# Fitting an antibody Fv to L-rhamnose mutarotase

This site on L-rhamnose mutarotase from Alteromonadales poses a mixed chemical problem. Acidic and basic side chains share the surface with leucines and aromatic rings, across both helices and loops. A binder has to cover nonpolar surface while compensating the charged groups that it pulls away from water.

Target sequence: MLKTHCLTLELNDDDELIALYEQYHQPGSVWPEVLVSIAGSGIEHMQIYRLGTLLVMVLQVNETFSFEAKALNDKNNPKVQEWERLMERFQKVASQDGETSKWQVMKPIFDLQNH

Starting Fv, heavy and light variable domains: VH: EVQLVESGGGLVQPGGSLRLSCAASGFTLNHGTMNWVRQAPGKGLEWVGEINLYDPLGTTHYAESVKGRFTISRDDSKNSLYLQMNSLKTEDTAVYYCARFLLVKSKKYSEKENEDPWGQGTTVTVSS VL: DIVMTQTPLSLSVTPGQPASISCKSSQSLDSSLGKVALNWVLQKPGQSPQRLIYEASKRDSGVPDRFSGSGSGTDFTLKISRVEAEDVGVYYCMQDLFTVTFGQGTKLEIK

Folding the sequences together gives this model.
């Protein structure tokens, strides 16, 4: 039923910036409008893990979810855009003359359930 | 010791172009955001735009009043920033300052590299 | 956009007397764990701006202790316990949460 996606993102290598980034993701610190957007997009579970400067996000989504729909809705949501602009100060952003892609979708290479 | 010095201001006609420079000394332009702020005669401070130096590729953002006309860039070899101003209007007449804003003071950097300096300003006059 | 509103816009003070400037933001400038994106900037006559206070209440290096900042959320105050002649100029509150916006400025003069 639920589909799993993993995404990755690199943080700036600065202990104080990493600490502040984690503070923004504590209970009560994530802006309510961001949480509403996630809840309304077909995301059932979302977790973010950190090892050094590397972040891994694990998403579990239902059949209503698409990356395209999420991106479009977020682009048209001023509060989500403000949050994303704040997050830019902590993140190494990948850019290739155009749209900036922060979180990169990882390629699945093994699933025990297919064997 | 830590300084930002703007240059390139002058008199220009509406529709013209200018390029402002902001040279940093005493620290390296490799963290924080660098900002252009302007002040029209007799008015308050107005933010113009930023370049994010936490990101090595340098994401930029602009005020709506200048978006599409102004471009911020950097030259790491000269430890400098630029503001390219095109399609200038009389309402762009102002003193232009560059400033560094840090999100945090970081133990990674010395005390002088944890400062938020402002430059002295350079005057742009857009007049027929 | 975060709108910053200062009051008063002009202040005339007898030397040695206190002064107080209020700044209100259109949305909260806090993180829940103590980071506050509110700054106070002074522009003395004929000079470029210089920061006095960051994180709402922290004095920048070299700023006299007669300057103090307070507040959280959307309501902030700059106080000068005893105004001196060198304190004349225009005081701006400035937020830098994710953009940068300034209040209108408060001109402080000596009577």
């Amino acid at each position: 039923m639920l589909k799993t996606h993993c995404l990755t993102l690199e943080l700036n290598d600065d202990d104080e910036l990493i600490a502040l980034y984690e503070q923004y993701h504590q209970p009560g610190s994530v802006w309510p409008e961001v949480l509403v957007s996630i809840a309304g997009s077909g995301i059932e579970h979302m977790q973010i893990y950190r090892l050094g400067t590397l972040l891994v996000m694990v998403l579990q989504v239902n059949e209503t979810f698409s990356f395209e729909a999420k991106a479009l809705n977020d682009k048209n949501n001023p509060k989500v855009q403000e949050w994303e602009r704040l997050m830019e100060r902590f993140q190494k952003v990948a850019s290739q003359d155009g749209e900036t892609s922060k979180w990169q979708v990882m390629k699945p290479i093994f699933d025990l359930q297919n064997h | 010791e830590v300084q930002l010095v703007e240059s390139g201001g002058g008199l220009v006609q509406p529709g013209g172009s200018l390029r402002l420079s902001c040279a940093a000394s005493g620290f390296t332009l490799n963290h924080g955001t660098m900002n252009w702020v302007r002040q029209a005669p007799g008015k308050g401070l107005e933010w113009v735009g930023e370049i994010n130096l936490y990101d090595p590729l340098g994401t930029t953002h602009y005020a709506e009043s200048v978006k599409g006309r102004f471009t911020i860039s950097r030259d790491d070899s000269k430890n400098s920033l630029y503001l390219q101003m095109n399609s200038l209007k009389t309402e762009d007449t102002a003193v232009y300052y560059c400033a560094r804003f840090l999100l945090v003071k970081s133990k990674k950097y010395s005390e002088k590299e944890n400062e938020d300096p402002w430059g002295q300003g350079t005057t742009v006059t857009v007049s027929s | 956009d975060i709108v910053m509103t200062q009051t008063p816009l002009s202040l005339s003070v007898t030397p040695g007397q206190p002064a107080s400037i209020s700044c209100k933001s259109s949305q909260s400038l806090d993180s829940s764990l103590g980071k506050v994106a509110l700054n106070w900037v002074l522009q003395k006559p004929g000079q470029s701006p210089q920061r006095l206070i960051y994180e709402a209440s922290k004095r920048d290096s070299g700023v006299p202790d007669r300057f103090s900042g307070s507040g959280s959320g959307t309501d902030f105050t700059l106080k000068i316990s005893r105004v001196e002649a060198e304190d004349v100029g225009v005081y701006y509150c400035m937020q830098d949460l994710f953009t940068v916006t300034f209040g209108q400025g408060t001109k402080l003069e000596i009577k």

Nothing here is measured in a laboratory: the structures are predictions, and each outcome is a computed judgment of the interface. Binder residues carry the prefix H: or L: for the heavy or light chain, and residues without a prefix belong to the target. Numbering is sequential along each chain and follows no antibody scheme. Each design is made from, and compared with, the best one so far, called the template.

## The arginine patch and the CDR-L1 edge

The first design carries H:E50→Q, at a CDR-H2 glutamate that forms a salt bridge with R89. It comes out far behind in the prediction, and the starting Fv remains the template. The variant cannot be placed reliably on the target, so its contacts are unknown. Glutamine keeps roughly the shape of glutamate but drops the charge, which suggests that R89 needs an acidic partner nearby.

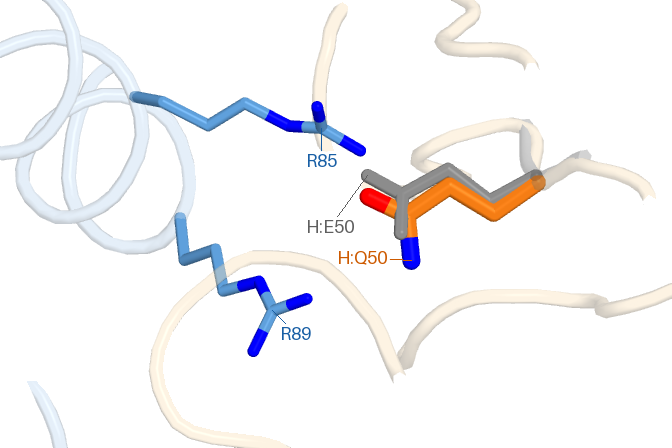
H:E50→Q laid onto the earlier design's pose, with the old side chain in gray, the new one in orange and target residues R85 and R89 in blue. Only one of the repeated predictions is pictured each time, with dashes for its possible hydrogen bonds; the text counts only contacts that most of the models share.

In CDR-L1, L:S32→P replaces a serine that lies against S29 and hydrogen-bonds to it. The modelled interaction gets stronger, and this design becomes the template. Proline rests on L20, Q23 and Y24, while L:S31 stops packing against Y24 and H:Y54 gains contact with N12. A compact nonpolar ring probably suits this helical surface better than a hydroxyl does, and it may also stiffen the loop.

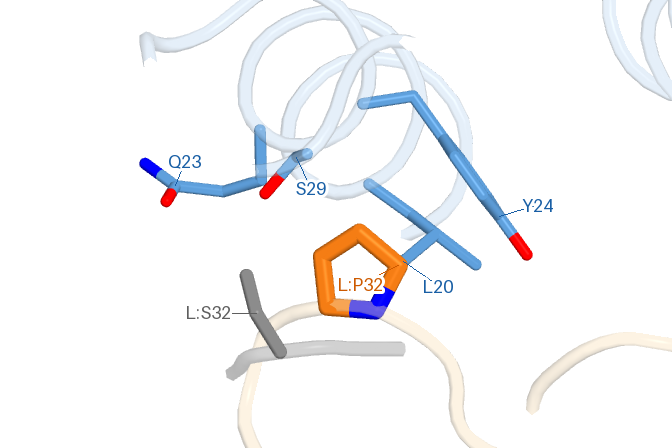
L:S32→P beside L20, Q23, Y24 and S29, with the old binder laid onto the new pose.

## The heavy-chain loops and the acidic stretch

The next design combines H:D55→I with H:K108→D. The aspartate, in CDR-H2, touches K92 and V93 and hydrogen-bonds to the V93 backbone; the lysine, in CDR-H3, hydrogen-bonds to the backbone of D13. The result is a large predicted loss. Isoleucine keeps the packing without the hydrogen bond, and H:D108 sits near the like charge of D15. Hydrogen bonds from H:S106 to D14 and E16, and from the H:K107 backbone to E16, disappear, although others form elsewhere. Repulsion may unsettle CDR-H3, but either substitution could contribute.

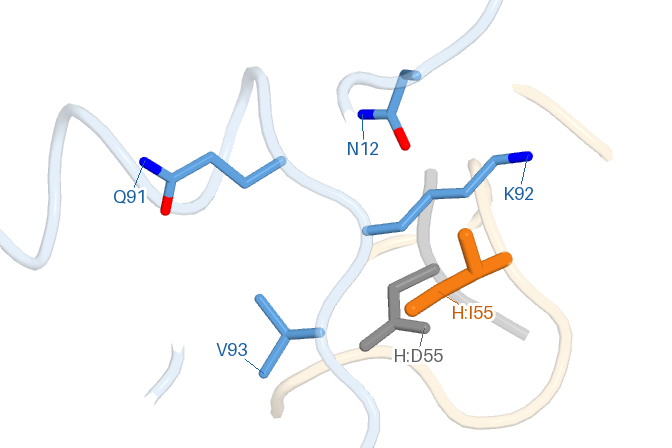
H:D55→I with N12, Q91, K92 and V93.

Further along CDR-H3, H:Y109→H changes a tyrosine that only grazes D14. The substitution is predicted to weaken binding. Histidine finds no lasting contact with the target, and H:S106 and H:K107 both let go of E16. The tyrosine may therefore matter mainly for holding its neighbors in position.

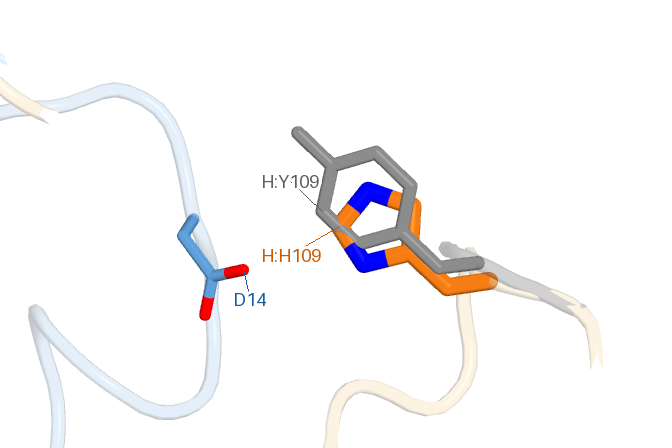
H:Y109→H near D14.

H:Y54→N and L:D96→N are tested together. The CDR-H2 tyrosine lies against N12, L17 and R89, with a hydrogen bond from its backbone to N12, and the CDR-L3 aspartate bonds through its backbone to R89. This design comes out ahead in the prediction, and both substitutions enter the template. H:N54 packs only against N12, L:N96 just brushes R89, and framework residue H:H61 gains a hydrogen bond to R85. With direct contacts thinning at both positions, the structure does not readily explain the gain, and neither substitution can be credited alone.

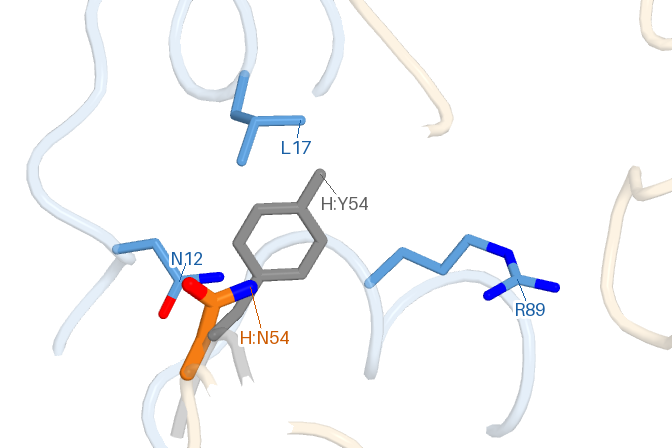
H:Y54→N with N12, L17 and R89.

H:Y109→N revisits the tyrosine at the fringe of D14. The change is computed to be unfavorable, so tyrosine stays. Asparagine makes no stable target contact, and the hydrogen bond from H:S106 to E16 is lost again, along with the H:H61 bond to R85 and H:L103 packing on L20. Two smaller polar replacements now point to the same inference, that the large ring supports the loop's shape.

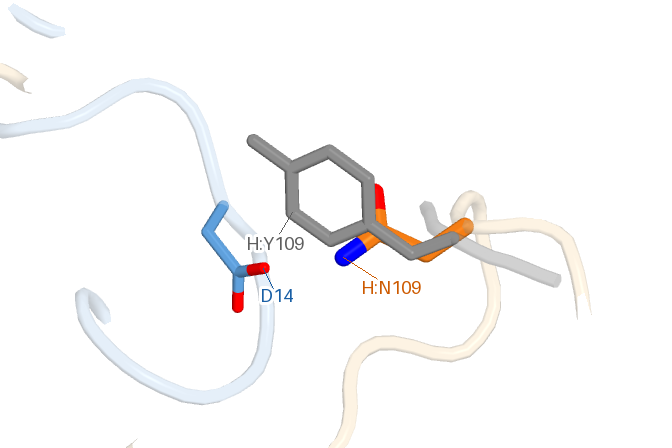
H:Y109→N near D14.

## The light-chain loops and the helical face

L:F98→V alters a CDR-L3 phenylalanine that nestles among W31, E82, R85 and L86 and hydrogen-bonds to R85 through its backbone. The modelled interaction gets weaker. Valine reaches only W31 and E82, and H:E50 loses a salt bridge that the template makes with R85. New hydrogen bonds from H:T59 and L:N96 do not make up the difference. Valine is probably too short to fill the space that the ring occupies.

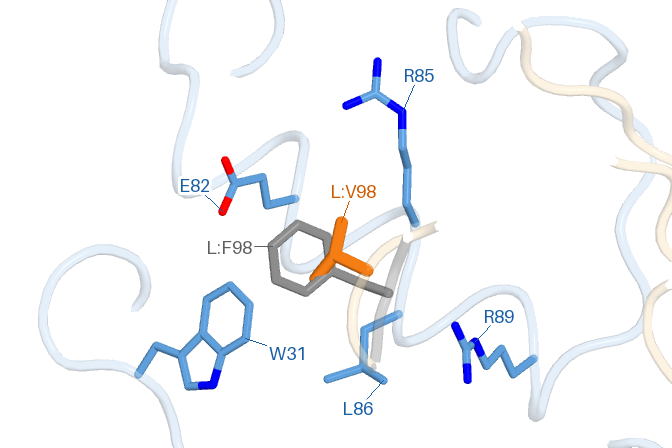
L:F98→V with W31, E82, R85, L86 and R89.

Two prolines change in the design carrying H:P56→F and L:P32→Q. The first rests on K92, the second on L20, Q23 and Y24. The pair gives a predicted loss, and both prolines are retained. Phenylalanine hardly reaches K92, while glutamine keeps Q23 and Y24 but gives up L20. Reduced packing and looser loops are both plausible causes, and the share of each position is unknown.

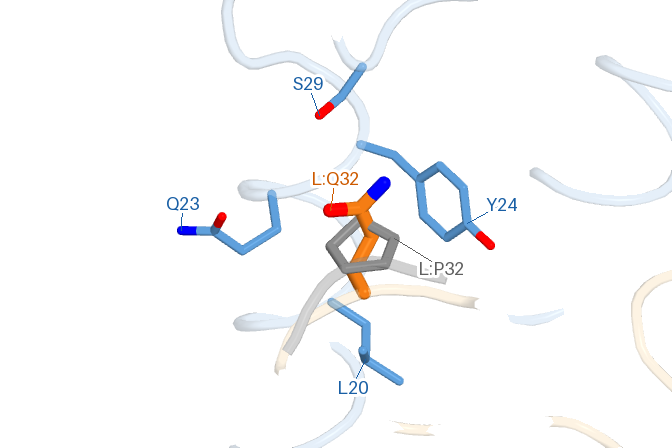
L:P32→Q with L20, Q23, Y24 and S29.

Also in CDR-L1, L:S31→M replaces a serine that hydrogen-bonds to Y24 in the current template. The substitution is predicted to strengthen binding and is carried forward. Methionine lies against Y24, and its flexible, sulfur-containing side chain is a plausible match for an aromatic ring. The surroundings shift too: H:V104 takes over contact with L20 from H:L103 and L:K35, and the L:N96 backbone bonds to R89. Some of the benefit may come from this rearrangement.

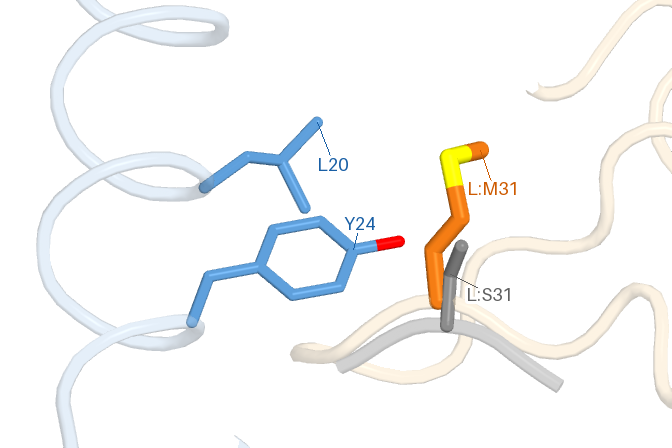
L:S31→M with L20 and Y24.

## Around the charged residues

H:E50→N is paired with H:D55→L. The glutamate now forms salt bridges with R85 and R89, and the aspartate touches V93 and bonds to its backbone. This design falls behind in the prediction. Asparagine has no persistent target contact, and leucine lies against K92 and V93 without the hydrogen bond. Losing the arginines' acidic partner is a likely cost, although the change at H:D55 may add to it.

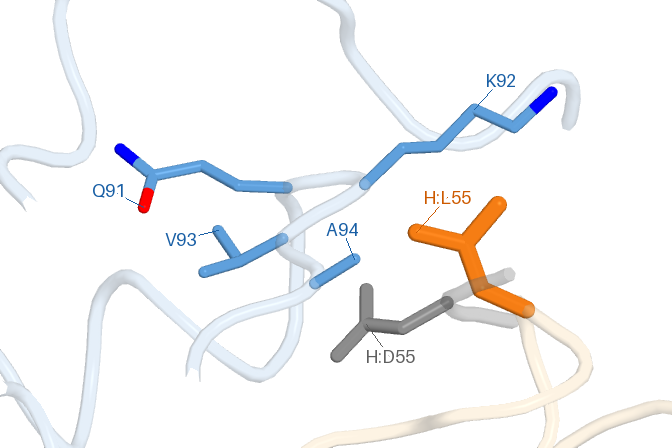
H:D55→L with Q91, K92, V93 and A94.

H:K107→R exchanges one basic residue for another, where lysine leans on E16 and bonds to it through the binder's backbone. The prediction is essentially unchanged, and the template keeps lysine. Arginine preserves these contacts and adds a salt bridge with E16. The cost of removing water from the charges may cancel their attraction, so a new salt bridge need not mean a better design.

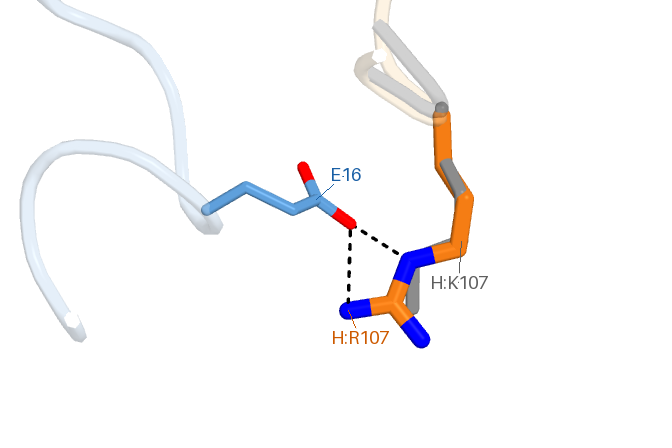
H:K107→R beside E16.

Another design joins H:T33→D, in CDR-H1, with H:E50→W. The threonine makes only marginal contact with R89, whereas the glutamate pairs with R85 and R89. The design comes out about level in the prediction and is not adopted. H:D33 now forms a salt bridge with R89 and tryptophan lies against the same arginine, while H:H61 and L:F98 lose their hydrogen bonds to R85. The acidic partner apparently can come from another loop, though neither substitution is tested alone.

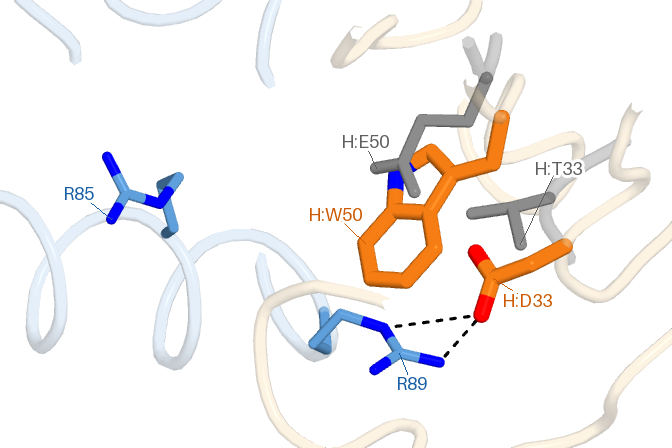
H:E50→W and H:T33→D with R85 and R89.

In CDR-L3, L:T99→D changes a threonine that skims R85 and R89. The modelled interaction stays about the same, as does the template. Aspartate likewise only skims the arginines, and the H:H61 hydrogen bond to R85 is lost. An extra negative charge seems to offer little when it is not placed to form a salt bridge.

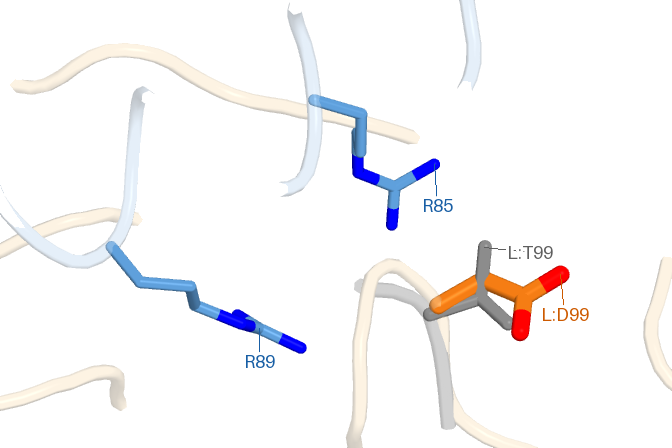
L:T99→D near R85 and R89.

## CDR-L3 and CDR-H2

H:N54→F comes together with L:L97→R. The asparagine contacts N12, and the leucine sits against L86 while its backbone bonds to R89. The combination is computed to be strongly unfavorable. Phenylalanine spreads over N12, D13, D14 and L17, and arginine keeps the backbone bond but leaves L86. R85 loses its salt bridge with H:E50 and its hydrogen bond with H:H61. A positive charge near the target's arginines could be responsible, as could a nonpolar ring covering acidic residues.

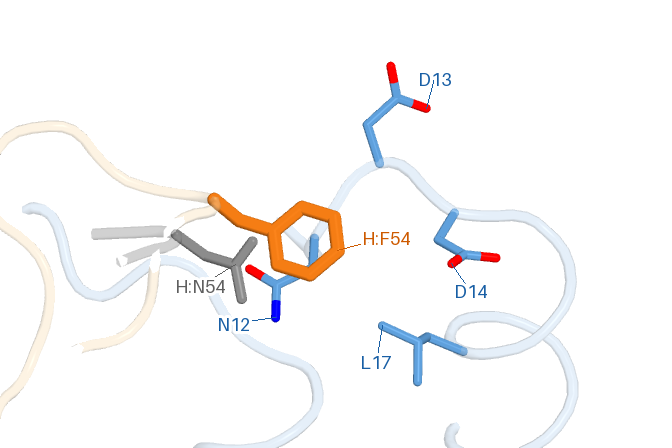
H:N54→F with N12, D13, D14 and L17.

L:L97→S changes only that leucine, the one that touches L86 and bonds to R89. Predicted binding is weaker, and leucine stays. Serine holds the backbone bond but loses L86, while H:V104 slips off L20 and L:M31 off Y24. Because the backbone bond survives both replacements at this position, the leucine's value probably lies in its nonpolar side chain.

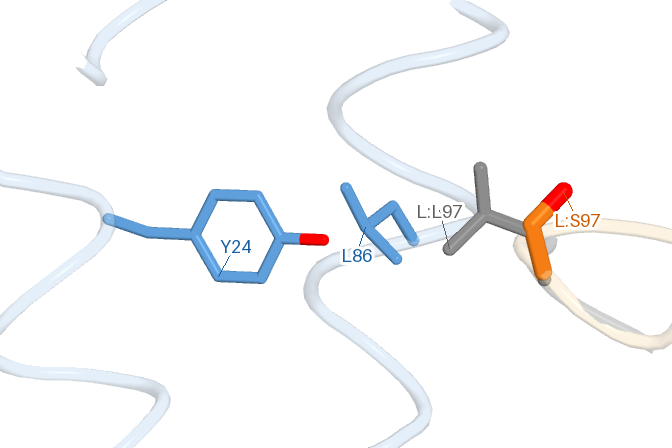
L:L97→S with Y24 and L86.

H:D55→Y and L:F98→K replace, respectively, the aspartate bonded to the V93 backbone and the ring set among W31, E82, R85 and L86. The modelled interaction gets much weaker, and neither is kept. Tyrosine touches V93 and A94 without the hydrogen bond. Lysine contacts W31 and forms a salt bridge with E82 but leaves R85 and L86, and H:E50 no longer pairs with R85 or R89. The new ion pair seems a poor exchange for the ring's packing, though the two substitutions cannot be separated.

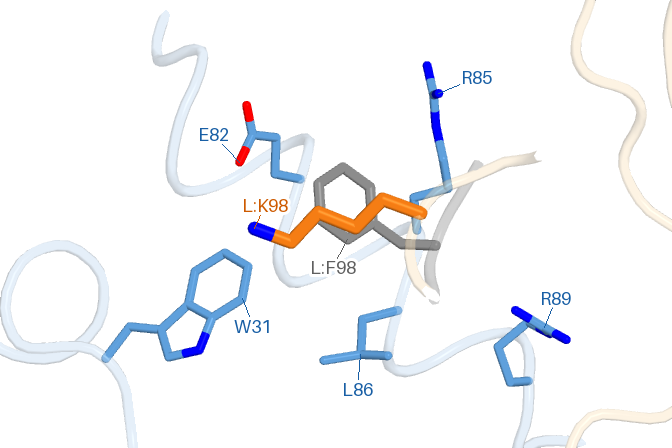
L:F98→K with W31, E82, R85, L86 and R89.

## The interface as a whole

The best design carries H:Y54→N, L:S31→M, L:S32→P and L:D96→N. It comes out far ahead of the starting Fv in the prediction, and its interface is modelled with confidence.

Its sequence: VH: EVQLVESGGGLVQPGGSLRLSCAASGFTLNHGTMNWVRQAPGKGLEWVGEINLNDPLGTTHYAESVKGRFTISRDDSKNSLYLQMNSLKTEDTAVYYCARFLLVKSKKYSEKENEDPWGQGTTVTVSS VL: DIVMTQTPLSLSVTPGQPASISCKSSQSLDMPLGKVALNWVLQKPGQSPQRLIYEASKRDSGVPDRFSGSGSGTDFTLKISRVEAEDVGVYYCMQNLFTVTFGQGTKLEIK

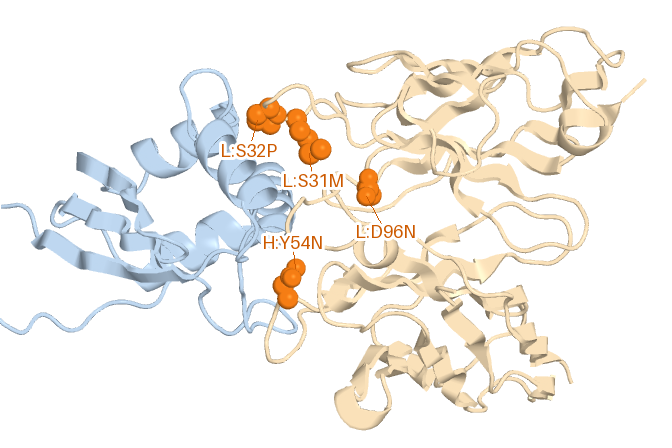
The whole final complex, with the target in pale blue, the binder in pale orange and side chains that differ from the start as orange spheres.

The predictions favor a binder that meets R85 and R89 with a well-placed acid. H:E50 fills that role, and H:D33 combined with H:W50 does about as well. Beside this charged patch they favor substantial nonpolar side chains: leucine at L:97 against L86, and phenylalanine at L:98 reaching W31, E82, R85 and L86. On the helix bearing L20, Q23 and Y24, methionine at L:31 and proline at L:32 are each preferred to serine. Asparagines at H:54 and L:96 are supported only as a pair.

Along the acidic stretch, the predictions favor keeping tyrosine at H:109, apparently to hold H:S106 and H:K107 against E16, and they accept either lysine or arginine at H:107. Aspartate at H:55 also looks worth keeping for its bond to the V93 backbone, although it is only ever replaced alongside another residue. They argue against leaving R89 without an acidic partner or shrinking the nonpolar side chains of CDR-L3. Less directly, the paired substitutions warn against adding an acid near D15 or a positive charge beside the target's arginines.